Client: Which surface of the bacterial CRISPR protein Csm2 does this antibody Fv cover?

The target sequence: MTENIESFIRRDDAAREMVKFAEILAKKIVGDVTTSQIRNAYGTVKKLEMQNTFTDKSYRELLLLKPKLAYARGRAESRKRDTFKQLEDALGAGIDAVDVKQPETFKRFCNFFEAILAYHKANGGK

The starting design: VH: QVQLVQSGAEVKKPGASVKVSCKAFGYTFTDYRIHWVRQAPGQGLEWVGWINPEYGYTRYAQKFQGRVTMTRDTSISTAYMELSRLRSDDTAVYYCARLVPGLSEYYDSWGQGTMVTVSS VL: DIQMTQSPSSVSASVGDRVTIACQASQYITKFLNWYQQRPGKAPQLLIYAANKLHSGVPSRFSGSGSGTDFTLTINSLQPEDFATYYCQQEVKLPWTFGGGTKLEIK

The two are predicted to dock like this:
Amino acid sequence: MTENIESFIRRDDAAREMVKFAEILAKKIVGDVTTSQIRNAYGTVKKLEMQNTFTDKSYRELLLLKPKLAYARGRAESRKRDTFKQLEDALGAGIDAVDVKQPETFKRFCNFFEAILAYHKANGGK
Amino acid sequence: QVQLVQSGAEVKKPGASVKVSCKAFGYTFTDYRIHWVRQAPGQGLEWVGWINPEYGYTRYAQKFQGRVTMTRDTSISTAYMELSRLRSDDTAVYYCARLVPGLSEYYDSWGQGTMVTVSS
Amino acid sequence: DIQMTQSPSSVSASVGDRVTIACQASQYITKFLNWYQQRPGKAPQLLIYAANKLHSGVPSRFSGSGSGTDFTLTINSLQPEDFATYYCQQEVKLPWTFGGGTKLEIK
């Protein structure tokens, strides 16, 4: 599974597969992961996306999303933490595939995260 | 070594209840959900539900809702499934299985199965 | 519910043969599909997870492929111990559902 996510980030020709994966992941998590939880993490990524360039500083800030997601999992209801971990693991694999020397990898990560959020809302996420 | 050991076979009359146990060995019991899956004689596999042993949370297949109760005792690393108001079509082998959590989820260890026979 | 359809329901083959078992999901499941082997009188055992990843200790003659709705389990160079029933299982939506099984008989 992480191998597939790496391809979504590193390859230009994997957008169709990325979109299908994001839809299915969103369906798996929609009952136990809230829109607020996803949007809180997404805000960090959106702020970085709005910058003109993706630098080493930008990359360090992106890496800090991983502990932020772990913190959010710990604050989730205990019965929902395993499901939250599915989102955390998918986003973590995406972050790990971002290469600061190839700024387009960050753009594709943003697209992946946006797809998950969009399908989460489309499947009735609250 | 990971191992799940289930209680012995049961013979019950219609209307009775049965409680099957599943004792875990070789791993931290509270880290993994336990799923229950049944198999009627000569038939395929049917999901019954799961329990999170750490907090006791459960999910049941709709067809068993109101008749099945899953519990656990963390002090002896044991999960339980109780099925009430038994019918002849509840005759099956009942398995417990450990769910590996993560992006992909799968049953990496199964109990040996418990035959429950419901007959008048 | 997501329905899982396996074919064929049974197959007879000789030691050394190549056998292919098909599984179809009623909805897209990407690669969220597992394969289990059940020998007569025994509990199921995991063979493959994530459509194509071999579980630890599973012989390399087993392989899985597919994504979306159509999946295949392949056994190359069939061995006598492969006499069993094989089940696919989706892990996208509760209730988790299994295919009807494929019984493999060795001549």
């Amino acid at each position: 599974m992480t191998e597939n996510i790496e391809s979504f980030i590193r390859r230009d020709d994997a957008a169709r597969e990325m979109v299908k994966f994001a839809e299915i992941l969103a369906k798996k998590i929609v009952g136990d992961v809230t829109t607020s939880q996803i949007r809180n993490a997404y805000g960090t990524v959106k702020k970085l996306e709005m910058q003109n360039t993706f630098t080493d500083k930008s990359y360090r800030e992106l890496l800090l999303l991983k502990p932020k997601l772990a913190y959010a999992r710990g604050r989730a209801e205990s019965r929902k933490r395993d499901t939250f971990k599915q989102l955390e693991d998918a986003l973590g694999a995406g972050i790990d595939a971002v290469d600061v020397k190839q700024p387009e990898t960050f753009k594709r990560f943003c697209n992946f995260f946006e797809a998950i959020l969009a399908y989460h809302k489309a499947n009735g996420g609250k | 070594q990971v191992q799940l050991v289930q209680s012995g076979a049961e013979v019950k009359k219609p209307g009775a209840s049965v409680k099957v146990s599943c004792k875990a060995f070789g791993y931290t019991f509270t880290d993994y959900r336990i799923h229950w899956v049944r198999q009627a004689p000569g038939q395929g596999l049917e999901w019954v539900g799961w329990i999170n042993p750490e907090y006791g949370y459960t999910r049941y297949a709709q067809k068993f809702q109101g008749r099945v109760t899953m519990t656990r005792d963390t002090s002896i690393s044991t999960a339980y499934m109780e099925l009430s108001r038994l019918r002849s079509d509840d005759t099956a082998v009942y398995y417990c299985a450990r769910l590996v959590p993560g992006l992909s989820e799968y049953y990496d260890s199964w109990g040996q199965g418990t035959m429950v026979t419901v007959s008048s | 519910d997501i329905q899982m359809t396996q074919s064929p329901s049974s197959v007879s083959a000789s030691v050394g043969d190549r056998v292919t078992i098909a599984c179809q999901a009623s909805q897209y499941i990407t690669k969220f599909l597992n394969w289990y082997q059940q020998r007569p009188g025994k509990a199921p055992q995991l063979l493959i997870y994530a459509a194509n990843k071999l579980h630890s200790g599973v012989p390399s003659r087993f392989s899985g492929s597919g994504s979306g709705t159509d999946f295949t389990l392949t056994i190359n160079s069939l061995q006598p111990e492969d006499f069993a029933t094989y089940y696919c299982q989706q892990e996208v939506k509760l209730p988790w559902t299994f295919g009807g099984g494929t019984k493999l008989e060795i001549k």

Consultant: A mostly helical one, with a hydrophobic patch at target F21 and I24, the N-terminal M1 nearby, and polar residues including K28, D82 and Q86. Numbering runs sequentially along each chain, without an antibody scheme. All structures and binding changes here are computed, with nothing measured at the bench.

Client: What does heavy R33D do? That CDR-H1 arginine forms a salt bridge with target D82.

Consultant: It is predicted to impair binding severely, and no reliable pose emerges. The swap probably turns attraction to D82 into repulsion between two acids.

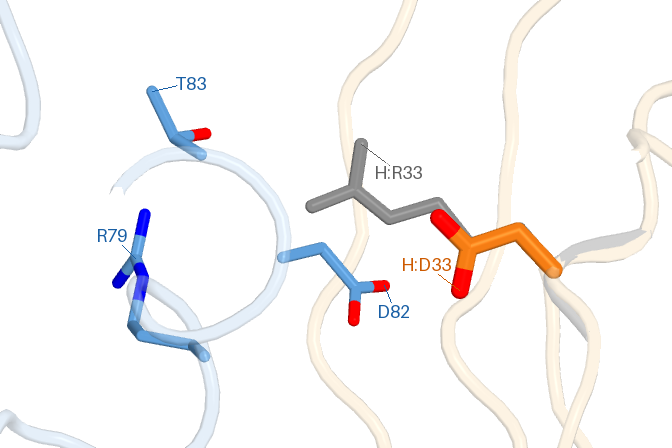
Heavy R33D laid onto the starting pose, with the old side chain gray, the new one orange, and target R79, D82 and T83 blue. These views use one predicted model apiece and draw its polar contacts as dashes; the description keeps to bonds found in a majority of the models.

Client: And light T30I, in CDR-L1, where threonine rests against target F21?

Consultant: This mutant is predicted to be highly damaging. Its placement is uncertain, but isoleucine may be too bulky for the space.

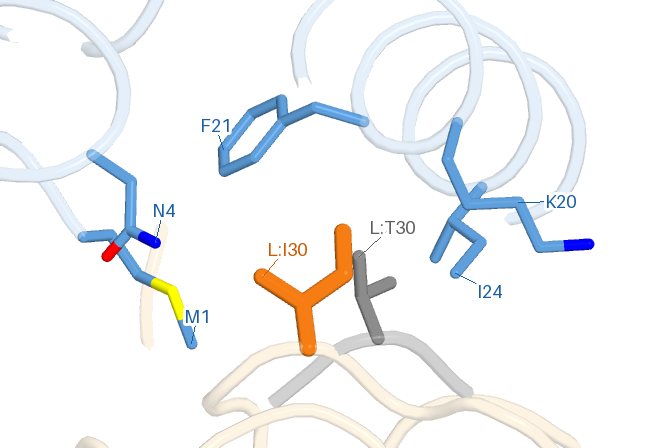
Light T30I with target M1, N4, K20, F21 and I24.

Client: In CDR-H3, the backbone of heavy G102 hydrogen-bonds to target Q86. How does G102H fare?

Consultant: It is predicted to be strongly deleterious, leaving no trustworthy view of the contacts. The loop may need glycine's backbone freedom, or lack room for a ring.

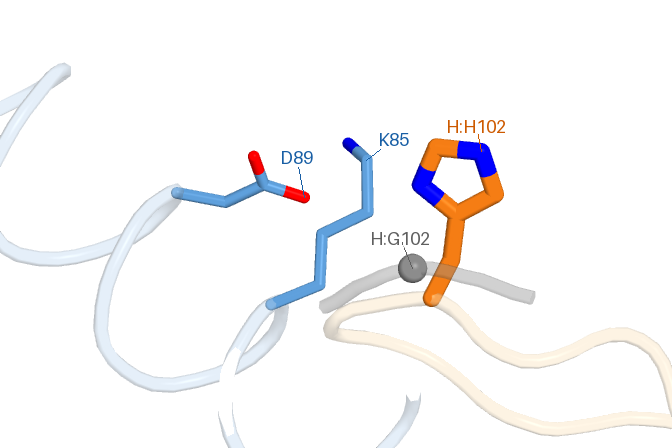
Heavy G102H with target K85 and D89.

Client: Light F32 lies against target M1, F21, I24 and K28. What about F32Y?

Consultant: That is predicted to impair binding greatly. The complex cannot be modelled with confidence, though burying a hydroxyl in this largely nonpolar patch would plausibly be costly.

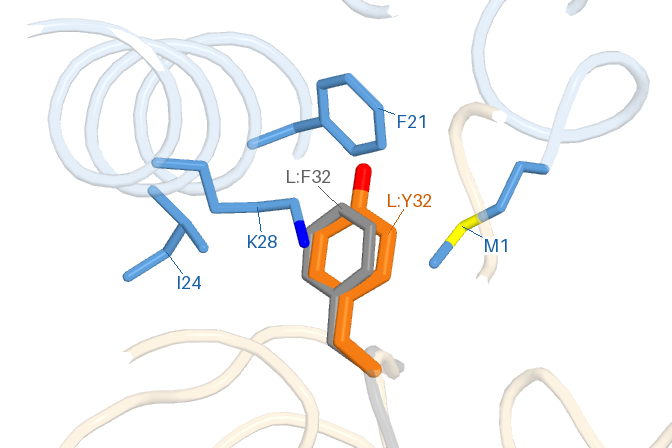
Light F32Y overlaid on the starting pose, with target M1, F21, I24 and K28.

Client: What if heavy R33W puts a large ring in place of target D82's salt-bridge partner?

Consultant: The prediction is a very damaging swap, with no dependable pose. Bulk apparently cannot stand in for the positive charge.

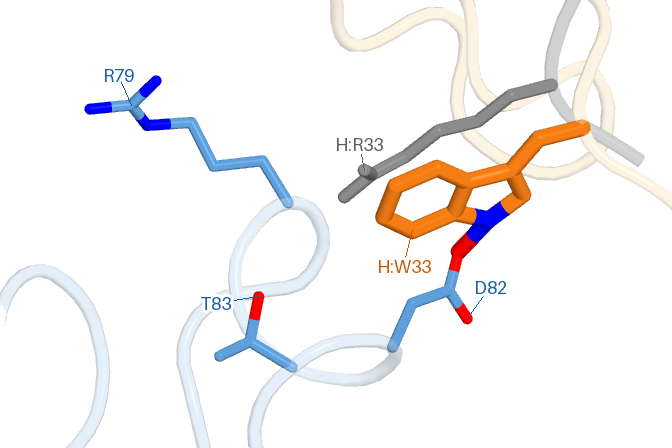
Heavy R33W with target R79, D82 and T83.

Client: Heavy L103, in CDR-H3, touches target M1, F21, Q86 and A90. How does L103Y compare?

Consultant: It is predicted to be severely deleterious, and its docking is unresolved. Leucine seems to occupy a closely shaped hollow that a long, flat ring fits poorly.

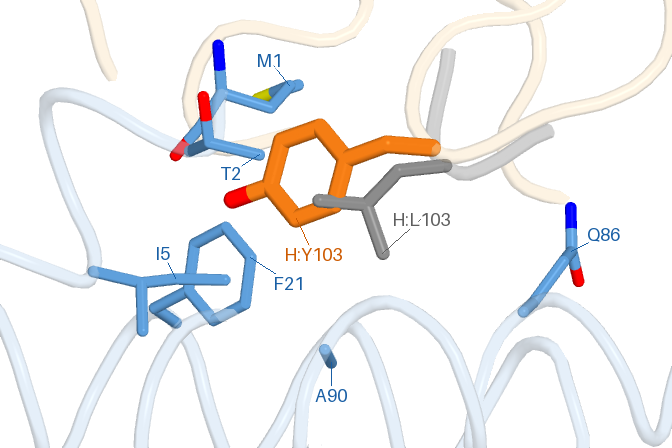
Heavy L103Y superimposed on the starting pose, with target M1, F21, Q86 and A90.

Client: And light V92I, where the CDR-L3 valine meets target I24?

Consultant: One extra carbon is predicted to impair binding sharply. Crowding against I24 is possible, but there is no reliable structure to show it.

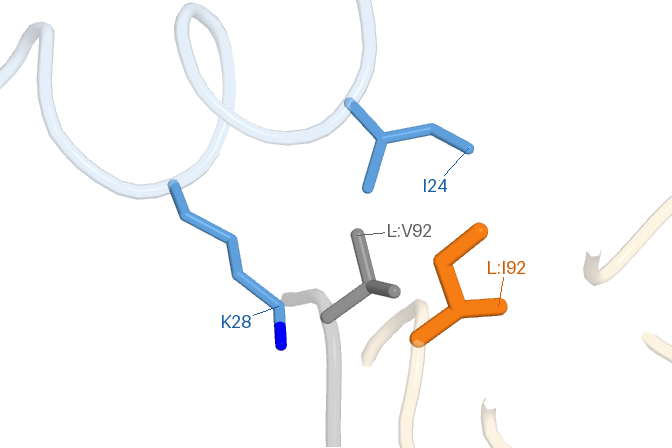
Light V92I with target I24 and K28.

Client: What happens with heavy L103T, at the leucine that sits among target M1, F21, Q86 and A90?

Consultant: It is predicted to be very damaging, with no settled pose. Threonine is probably too short and polar to fill the hollow. Together with tyrosine, this suggests that both shape and hydrophobicity matter.

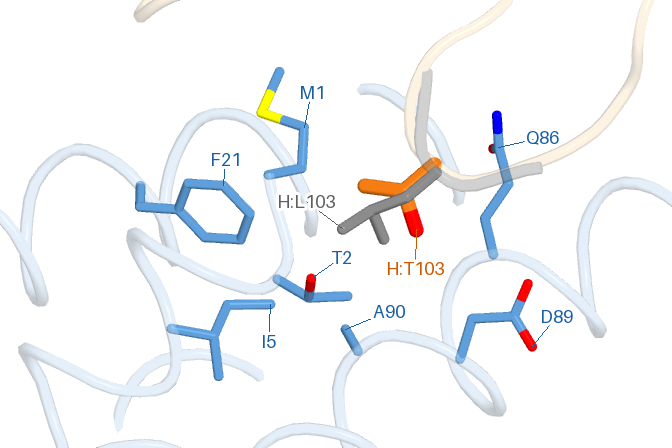
Heavy L103T laid onto the starting pose, with target M1, F21, Q86, D89 and A90.

Client: Light V92L lengthens the side chain touching target I24 and moves its branch point. What follows?

Consultant: The mutant is predicted to be strongly deleterious, and its contacts are unclear. Leucine and isoleucine both keep valine's greasy character, so size is the likelier problem.

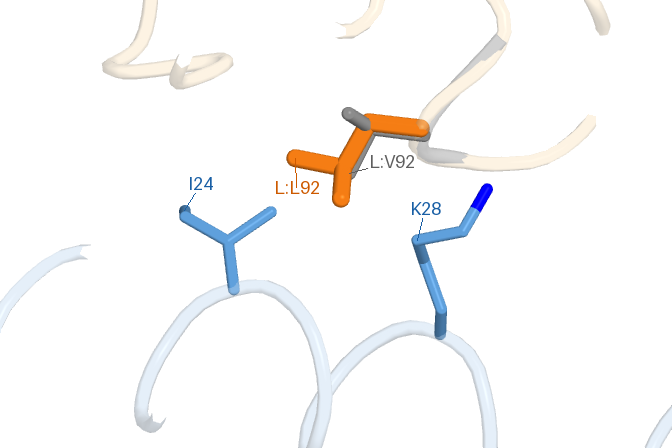
Light V92L overlaid on the starting pose, with target I24 and K28.

Client: Heavy Y57, in CDR-H2, leans on target R79. What about Y57R?

Consultant: It is predicted to impair binding, plainly but less drastically. No convincing pose results. Presumably an arginine repels R79 where the ring offers it a flat surface.

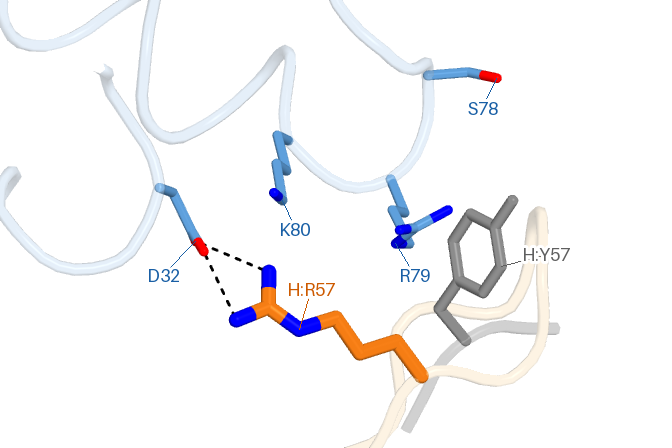
Heavy Y57R with target D32, S78, R79 and K80.

Client: And heavy R33Q, with an amide replacing the charge paired with target D82?

Consultant: It is predicted to be damaging, so the start remains the running best. Glutamine only grazes D82, while light V92 gains contact with target K28. All three replacements remove the positive charge; this one may cost less because it adds neither repulsion nor bulk.

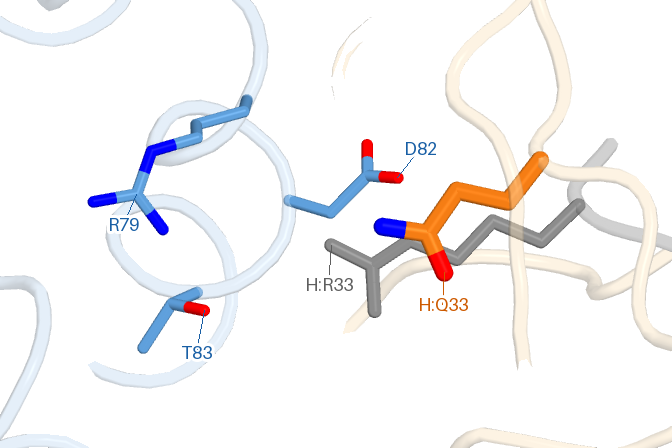
Heavy R33Q with target R79, D82 and T83.

Client: Heavy S104, in CDR-H3, hardly reaches target M1. What does S104Y do?

Consultant: It is predicted to improve binding, and becomes the running best. The tyrosine packs against M1, and heavy L103 gains packing and a backbone hydrogen bond with target D89. Meanwhile heavy G102 loses its bond to target Q86, and heavy L103 and light K31 leave M1. The ring's broad face probably suits methionine, though the rearrangement may contribute too.

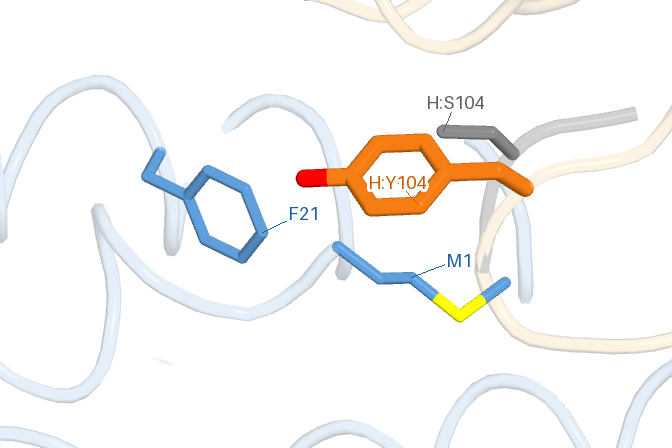
Heavy S104Y with target M1 and F21.

Client: Keeping that tyrosine, what about heavy N52H? The CDR-H2 asparagine just brushes target S78.

Consultant: This swap is predicted to be advantageous and is carried forward. Histidine makes only a marginal contact, now with target D82, so the contacts do not explain the gain.

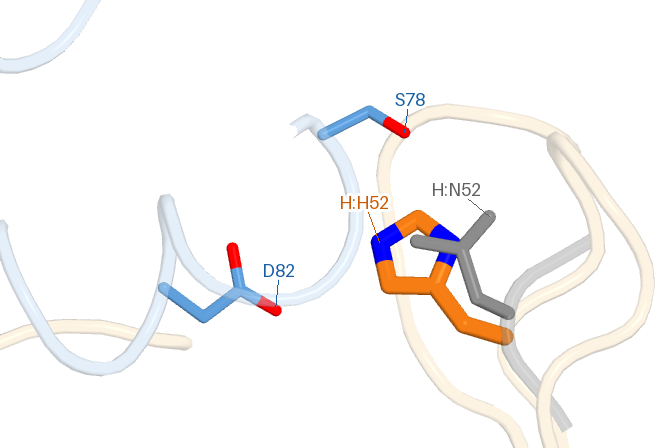
Heavy N52H with target S78 and D82.

Client: In the running best, light T30 touches target F21 and I24. How does T30V fare?

Consultant: It is predicted to be about neutral and is not kept. Valine preserves both contacts and resembles threonine in shape, suggesting that size matters more than the hydroxyl. That fits the isoleucine result, although that mutant has a different background.

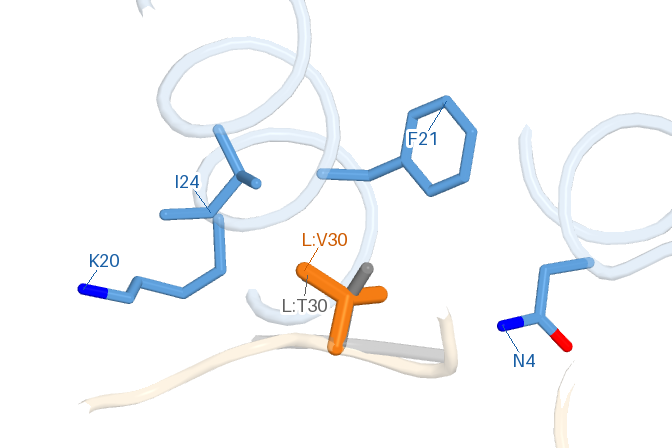
Light T30V with target N4, K20, F21 and I24.

Client: Which design ranks highest overall?

Consultant: Heavy S104Y/N52H, with the light chain unchanged. Its predicted binding is far better than the start's, with moderate confidence in the modelled interface.

Its sequence: VH: QVQLVQSGAEVKKPGASVKVSCKAFGYTFTDYRIHWVRQAPGQGLEWVGWIHPEYGYTRYAQKFQGRVTMTRDTSISTAYMELSRLRSDDTAVYYCARLVPGLYEYYDSWGQGTMVTVSS VL: DIQMTQSPSSVSASVGDRVTIACQASQYITKFLNWYQQRPGKAPQLLIYAANKLHSGVPSRFSGSGSGTDFTLTINSLQPEDFATYYCQQEVKLPWTFGGGTKLEIK

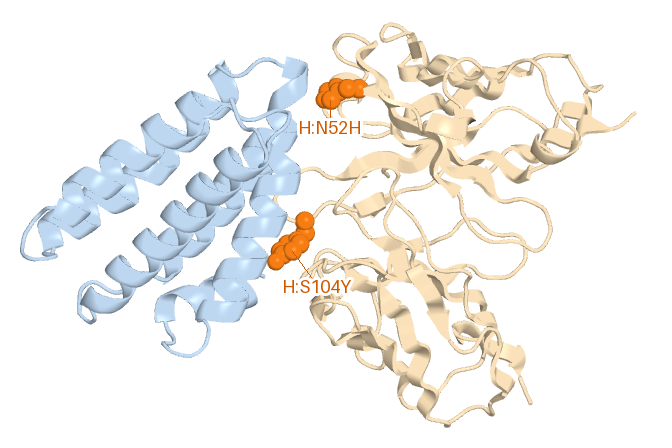
The final complex, with the target pale blue, the binder pale orange and heavy S104Y/N52H as orange spheres.

Client: So what does this target want from a binder?

Consultant: The predictions favor closely fitted side chains around target F21 and I24: leucine at heavy 103, phenylalanine at light 32, valine at light 92, and threonine or valine at light 30. They also favor arginine at heavy 33 for target D82, tyrosine at heavy 57 for target R79, and glycine at heavy 102. Tyrosine at heavy 104 and histidine at heavy 52 are preferred at positions that start with little contact. Light E91 and K53 pair with target K28 and E3, and heavy E105 hydrogen-bonds to target Q86, though no mutant tests these.

The predictions argue against removing the charge facing target D82, placing a positive charge beside target R79, enlarging the residues already on the hydrophobic patch, or making heavy 103 small and polar.